The target is an SRPBCC domain-containing protein from a candidate division Zixibacteria bacterium.

Target sequence: MVVPKKFDWSQFTLNIAIKAAPSKVYKAWTDSKEICKWFAYDAEVEPKKGGKFSLTDIYGNSFDMQMLGARKDSRIHFTFGMNDEQVEVKLKKSGRYTVCELHQFNMKTSPNHKWDTHMEQRAGWTFFLTNLKAWLEHGIDLRSHDDKWGYADNFVNS

Starting minibinder: MREFSPEFRALARRVYRQFARENIDLEELKANPRGREALSKYVKNKVMADFVDTGKVKKIFGKRR

Computed backbone of the complex, before any changes:
């Protein structure tokens, strides 16, 4: 197999350590009410192969994705974005922390996808994984509900 | 004029070095306005992650409610 010598725009991996049990982190991903505390405005999640992974954002846009698999307290795998892009989340206990590893892959790599997909989704997941941590550790939701604070240059959650 | 904190600039430099080690074409990415914006969002969000990790978020966001 020829391995590309350049940056792999088709995938990325992010890790975040969350001071919570794997079962609480898993529930935050898989319970329809809990995922709305940090990620969605409304949701329907069925954590099994072929299950629903349907989310509504705060602007009313609906995203109907599909669960590809789940293993209680350790793994969530779903379609995300377009054209069979996928996300796999793995949870590993490390002392009093759960390391939540998110791997997004199968992204298209044509020039506009480098920024419109890879970089934008890397940035977006960094925010939402941070919000998951803030929620589970501190009961704080970092999401802005006011457009004037959204993507302002110096605003931290844009 | 947009000014970024020394901490933000230091984190941005670390991100750039990591990407350079992975052979990203930083000049191409920064030459595109959408690329610059996405990179800036990524770095801002990593700063927020540090803010949450150190507990500073409770002193500020916990009191805004």
């Amino acid at each position: 197999m020829v391995v590309p010598k350049k940056f792999d725009w088709s995938q990325f991996t992010l890790n975040i350590a969350i001071k919570a049990a794997p079962s609480k982190v898993y529930k935050a991903w898989t319970d329809s009410k809990e995922i709305c505390k940090w990620f969605a405005y409304d949701a329907e999640v069925e954590p099994k192969k072929g299950g629903k992974f349907s989310l509504t954002d705060i602007y009313g846009n609906s995203f109907d994705m599909q669960m590809l698999g789940a293993r209680k307290d350790s793994r969530i795998h779903f379609t995300f974005g377009m054209n069979d892009e996928q996300v796999e989340v793995k949870l590993k206990k490390s002392g009093r922390y759960t390391v939540c590893e998110l791997h997004q892959f199968n992204m298209k790599t044509s020039p506009n996808h480098k920024w419109d997909t890879h970089m934008e989704q890397r940035a977006g997941w960094t925010f939402f994984l941070t919000n998951l941590k803030a929620w589970l550790e501190h009961g704080i939701d970092l999401r802005s509900h006011d457009d004037k604070w959204g993507y302002a240059d110096n605003f931290v959650n844009s | 004029m947009r000014e970024f904190s020394p901490e933000f600039r230091a984190l941005a430099r670390r991100v750039y070095r990591q990407f350079a080690r992975e052979n990203i074409d930083l000049e191409e990415l920064k030459a595109n306005p959408r690329g610059r914006e996405a990179l800036s969002k990524y770095v801002k969000n990593k700063v927020m992650a540090d803010f949450v990790d150190t507990g500073k978020v409770k002193k500020i966001f916990g009191k805004r409610r």

Every structure here, and every verdict on whether a mutation strengthens, weakens or maintains binding, comes from computation rather than measurement.

The R34I/A38F mutant makes the modelled interface deteriorate relative to the starting design, and no reliable pose emerges. In the binder's helix 3, Arg34 lies against the target's Trp115 and forms a salt bridge with Asp116, while Ala38 sits against the target's Met119 and Glu120. Isoleucine cannot pair with an acid, and phenylalanine may be too bulky for the alanine's place.

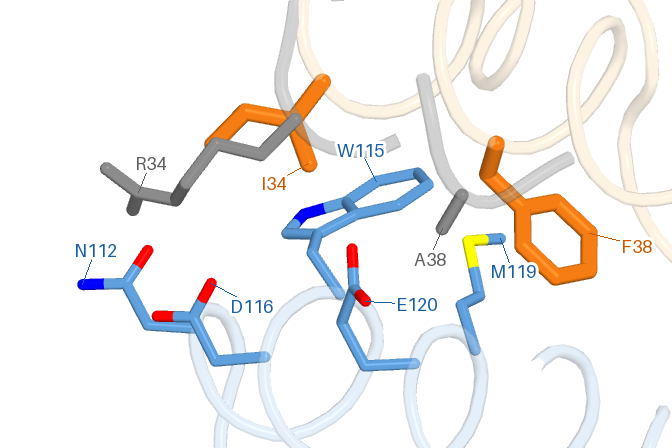
R34I/A38F near the target's Trp115, Asp116, Met119 and Glu120, with old side chains gray, new ones orange and target residues blue. In every panel, a dashed line is a polar contact in that particular model; the text goes by what most predictions agree on, which may be fewer bonds.

With Y42A, the modelled interface deteriorates and the binder's placement becomes uncertain. Tyr42, in helix 3, covers the target's Arg122, Ala123 and Thr126. A methyl group probably leaves too much of that helical surface uncovered.

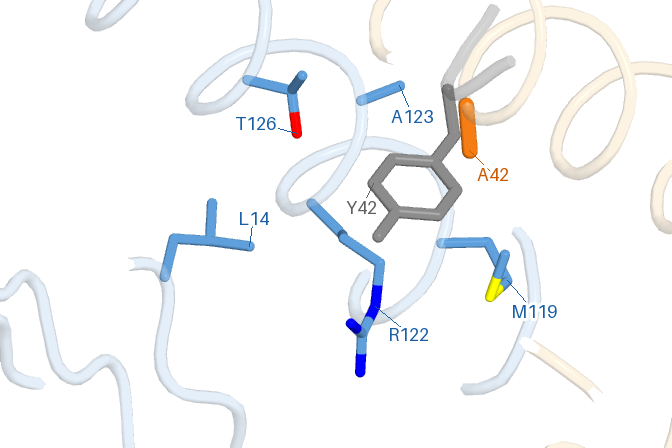
Y42A beside the target's Arg122, Ala123 and Thr126.

V52A/K58N causes the modelled interface to deteriorate, leaving no dependable pose. Val52 of helix 3 nestles among the target's Thr130, Lys133 and Ala134, and Lys58 of helix 4 leans on the target's His138. Both replacements offer less nonpolar surface, so either could be responsible.

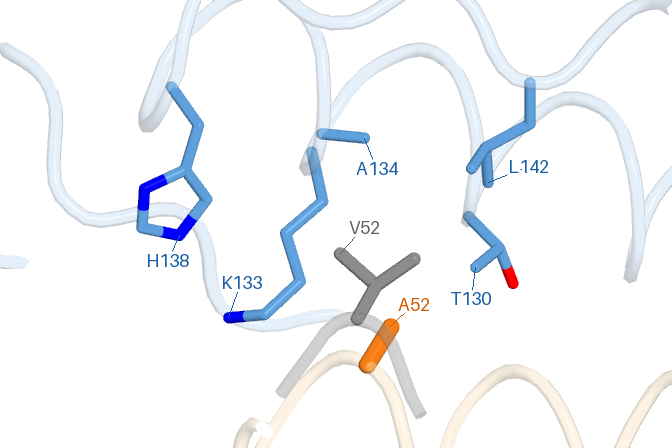
V52A with the target's Thr130, Lys133 and Ala134.

For L29I/A38K, the modelled interface deteriorates and the complex cannot be modelled with confidence. Leu29 in helix 2 touches the target's Trp115 and Met119, and isoleucine changes its shape only modestly. Lysine at binder position 38 could in principle pair with the target's Glu120, but may lack the room. The starting design remains the running best.

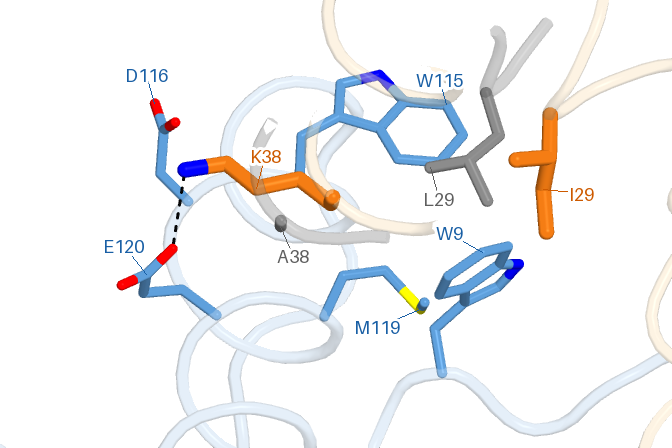
L29I/A38K near the target's Trp115, Met119 and Glu120.

In the A49L/K58V mutant, the modelled interface improves, and this becomes the running best. Ala49 in helix 3 touches only the target's Thr130, whereas leucine also reaches Ile16 on a target strand. Val58 retains the lysine's contact with the target's His138, though the binder's Phe19 loses the target's Arg122. The added hydrophobic contact is a plausible source of the gain, but the two mutations are not tested separately.

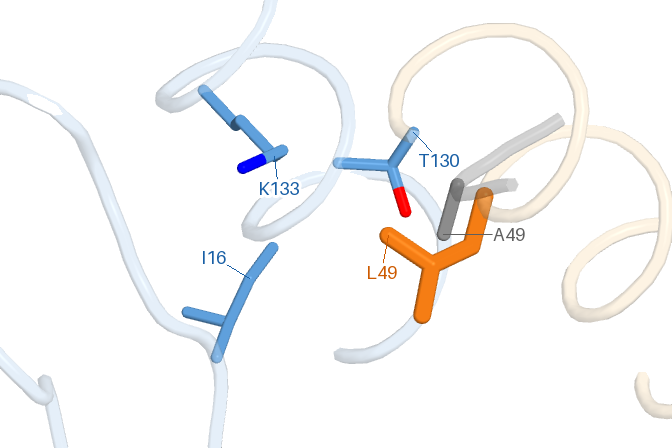
A49L with the target's Ile16, Thr130 and Lys133.

The mutant M1T/N45Q sees the modelled interface deteriorate. The binder's Met1 only grazes the target's Asp153, and threonine makes no lasting contact. Asn45 in helix 3 hydrogen-bonds to the backbone of the target's Ala123. Glutamine preserves its packing on the target's Thr126 and Phe127 but loses that bond, perhaps because the longer chain misplaces the amide.

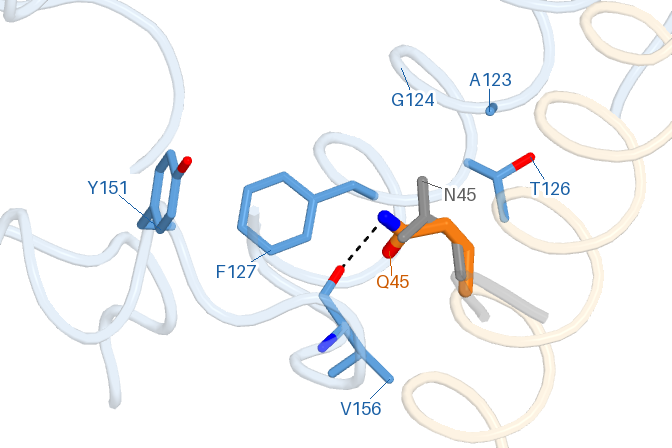
N45Q beside the target's Ala123, Thr126 and Phe127.

R2E leaves the modelled interface essentially unchanged and is not kept. Neither arginine nor glutamate in this N-terminal loop engages the target steadily, which likely explains why reversing the charge matters so little.

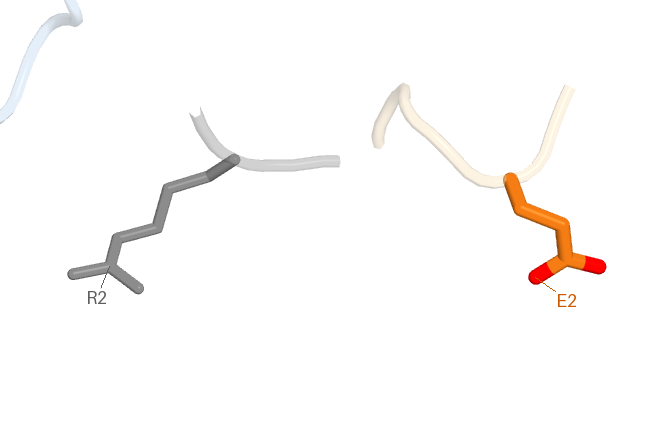
R2E, with the old binder laid onto the new pose and no target residue close enough to draw.

Under N23D/L49V, the modelled interface deteriorates sharply and no trustworthy pose remains. Asn23, in a binder loop, hydrogen-bonds to the backbone of the target's Lys5, and aspartate lacks its ability to donate a side-chain hydrogen bond. Valine at binder position 49 may also fall short of the target's Ile16, which leucine reaches.

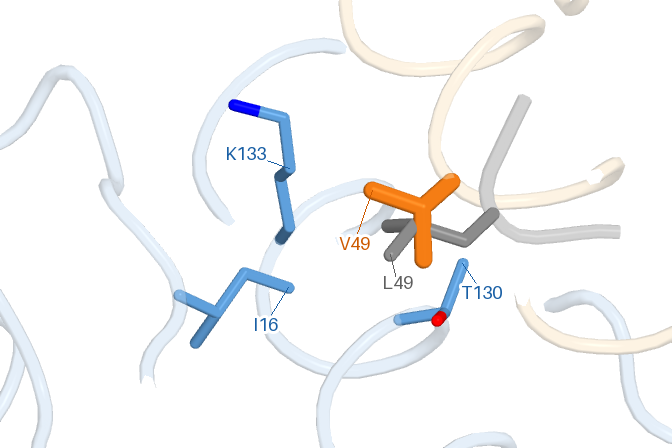
L49V near the target's Ile16 and Thr130.

R2E/G35M/Y42I keeps the modelled interface about level, although the pose shifts. In helix 3, Gly35 only brushes the target's Trp115, while methionine packs against the target's Trp9, Lys114 and Trp115. Ile42 holds the target's Arg122 and Ala123 but gives up the tyrosine's contacts with Met119 and Thr126, and the binder's Glu2 stays clear. Gains and losses may cancel, and the running best stands.

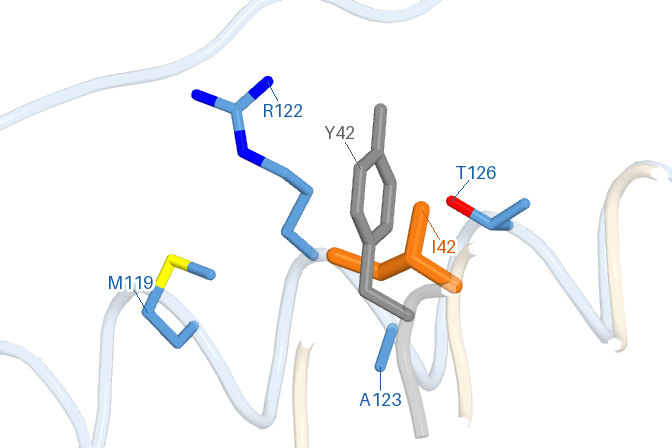
Y42I with the target's Met119, Arg122, Ala123 and Thr126.

With L29V, the modelled interface improves, giving a new running best. In the preceding best design, the binder's Leu29 rests on the target's Trp9, and valine does the same. The only new interaction brings the binder's Arg64 near the like-charged Lys148 of the target, so the contacts do not explain the gain.

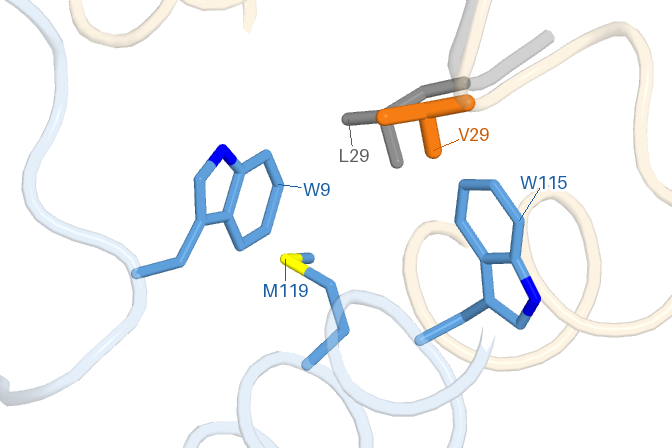
L29V near the target's Trp9, Trp115 and Met119.

E28N/F51N makes the modelled interface deteriorate severely, with no credible placement for the binder. Glu28 in helix 2 forms a salt bridge with the target's Lys114 and lies against Trp115, and Phe51 in helix 3 packs against the target's Trp149. Small neutral amides can supply neither the charge nor the aromatic surface, and the two losses may compound.

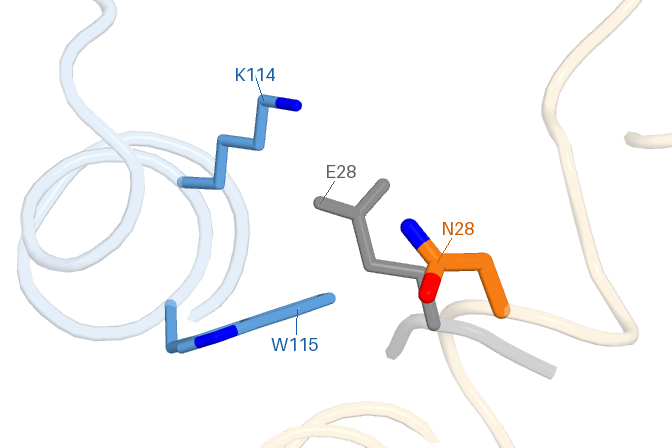
E28N beside the target's Lys114 and Trp115.

For E28D/K41Q, the modelled interface deteriorates. The binder's Asp28 still pairs with the target's Lys114 but no longer packs on Trp115, suggesting that glutamate's length is useful. In helix 3, Gln41 trades the lysine's salt bridge with the target's Glu120 for a contact with Ala123. Either loss could contribute.

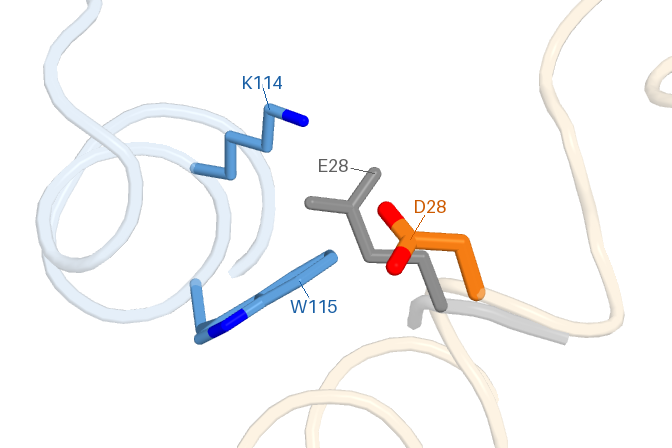
E28D with the target's Lys114 and Trp115.

The M48L/F61Y mutant improves the modelled interface and takes over as the running best. Leu48 in helix 3 keeps the methionine's contacts with the target's Leu142 and Trp149 and adds Phe127, so its branched shape may suit this hydrophobic patch. In helix 4, Phe61 touches the target's His145, Lys148 and Trp149, while tyrosine here retains only His145. The binder's Arg64 also loses its close approach to the target's Lys148, which may ease repulsion. Neither mutation can be credited alone.

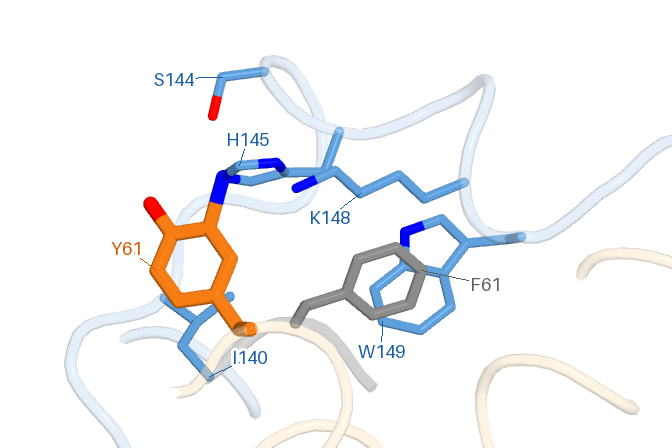
F61Y near the target's His145, Lys148 and Trp149.

With R34N/V52N, the modelled interface deteriorates greatly and the pose is unresolved. In the running best, the binder's Arg34 hydrogen-bonds to the target's Asn112 as well as engaging Trp115 and Asp116, and asparagine is much shorter. At binder position 52, a polar amide replaces the valine tucked against the target's Thr130, Lys133 and Ala134, where burying it could be costly.

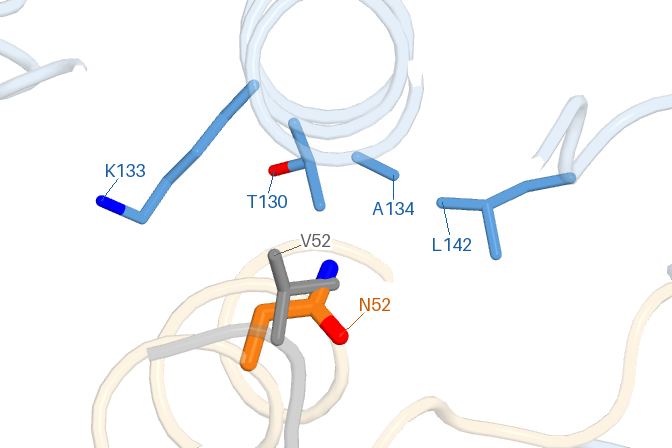
V52N, laid onto the earlier design's pose, near the target's Thr130, Lys133 and Ala134.

A38S/L48A causes a large deterioration of the modelled interface. The binder's Ser38 keeps the alanine's contacts with the target's Met119 and Glu120. Ala48, however, loses the target's Phe127, Leu142 and Trp149 and merely grazes Thr130, and the binder's Tyr61 parts from the target's His145. The vacated hydrophobic patch is the likelier cause, though serine may contribute.

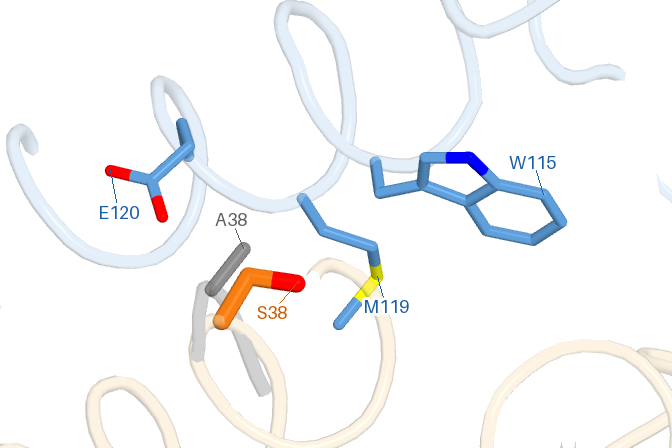
A38S beside the target's Trp115, Met119 and Glu120.

In the L11M/R34K/R36L mutant, the modelled interface improves, and all three mutations enter the running best. Binder positions 11 and 36, in helices 1 and 3, have no persistent target contact before or after. Lys34 stays on the target's Trp115 but gives up the arginine's bonds to Asn112 and Asp116, which therefore seem dispensable. Meanwhile the binder's Phe19, Glu22 and Leu48 gain contacts with the target's Arg122, Phe7 and Tyr151, respectively. A subtle reseating may help, but the mutated residues' own contacts do not account for the result.

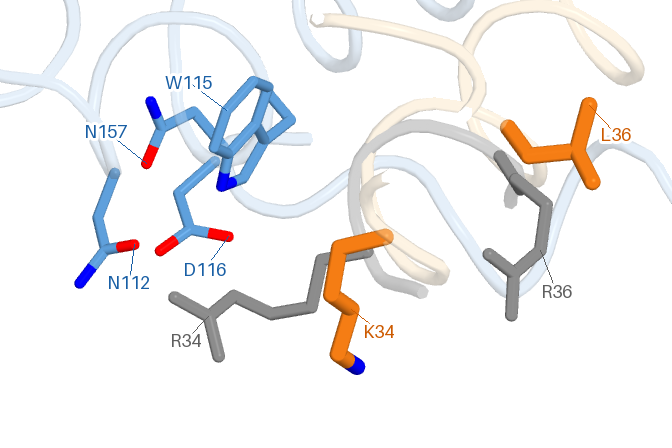
R34K/R36L near the target's Asn112, Trp115 and Asp116.

K41A/F51Q leaves the modelled interface much as it was and is not adopted. The binder's Ala41 cannot form the salt bridge with the target's Glu120, and Gln51 loses the phenylalanine's packing on the target's Trp149. The contacts do not explain this tolerance, but it suggests that the earlier declines with K41Q and F51N may owe more to the accompanying mutations at binder position 28.

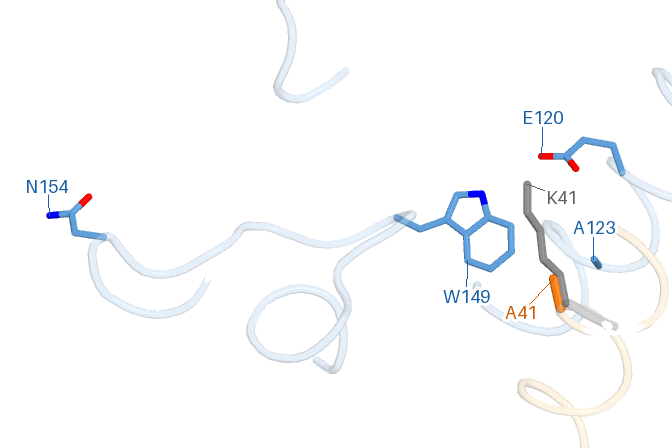
K41A with the target's Glu120, Ala123 and Trp149.

The best design overall carries L11M/L29V/R34K/R36L/M48L/A49L/K58V/F61Y, and its modelled interface is greatly improved over the start. In its confidently predicted complex, the binder's Tyr61 packs against the target's Leu142, His145, Lys148 and Trp149, and also hydrogen-bonds to Trp149.

Final sequence: MREFSPEFRAMARRVYRQFARENIDLEEVKANPKGLEALSKYVKNKVLLDFVDTGKVVKIYGKRR

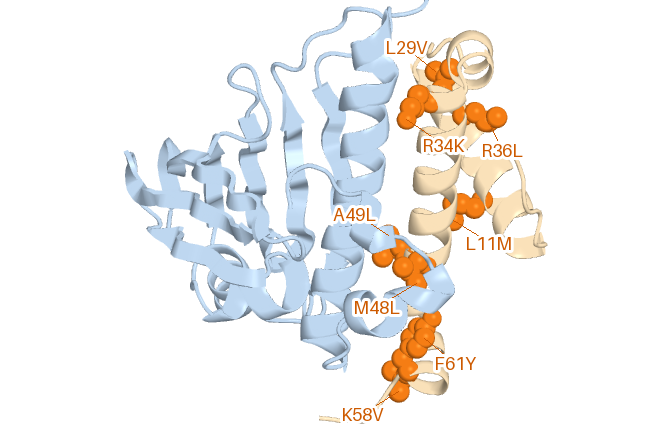
The whole final complex, with the target pale blue, the binder pale orange and side chains that differ from the start as orange spheres.

The predictions favor a binder whose helix 3 lays nonpolar side chains along the target's helical surface. They favor leucine at binder position 48 for the target's Phe127, Leu142, Trp149 and Tyr151, leucine at 49 to reach the target's Ile16, and valine at 52 against the target's Thr130, Lys133 and Ala134. Binder position 42 appears to need bulk over the target's Arg122 and Ala123, while 38 fares best as alanine. On the flanks, the favored binder residues are Val29 at the target's Trp9, Lys34 at Trp115, Val58 at His138 and Tyr61 at Trp149.

Among polar contacts, the models favor keeping the binder's Asn23 and Asn45 for hydrogen bonds to the target's backbone, and its Glu28 for the target's Lys114. Salt bridges from binder positions 34 and 41 look less important. The changes to avoid are shrinking binder residues 42, 48, 49 or 52, making 52 polar, enlarging 38, and shortening or neutralizing 28. Apart from Y42A, these cautions rest on combined mutations, so each is an inference.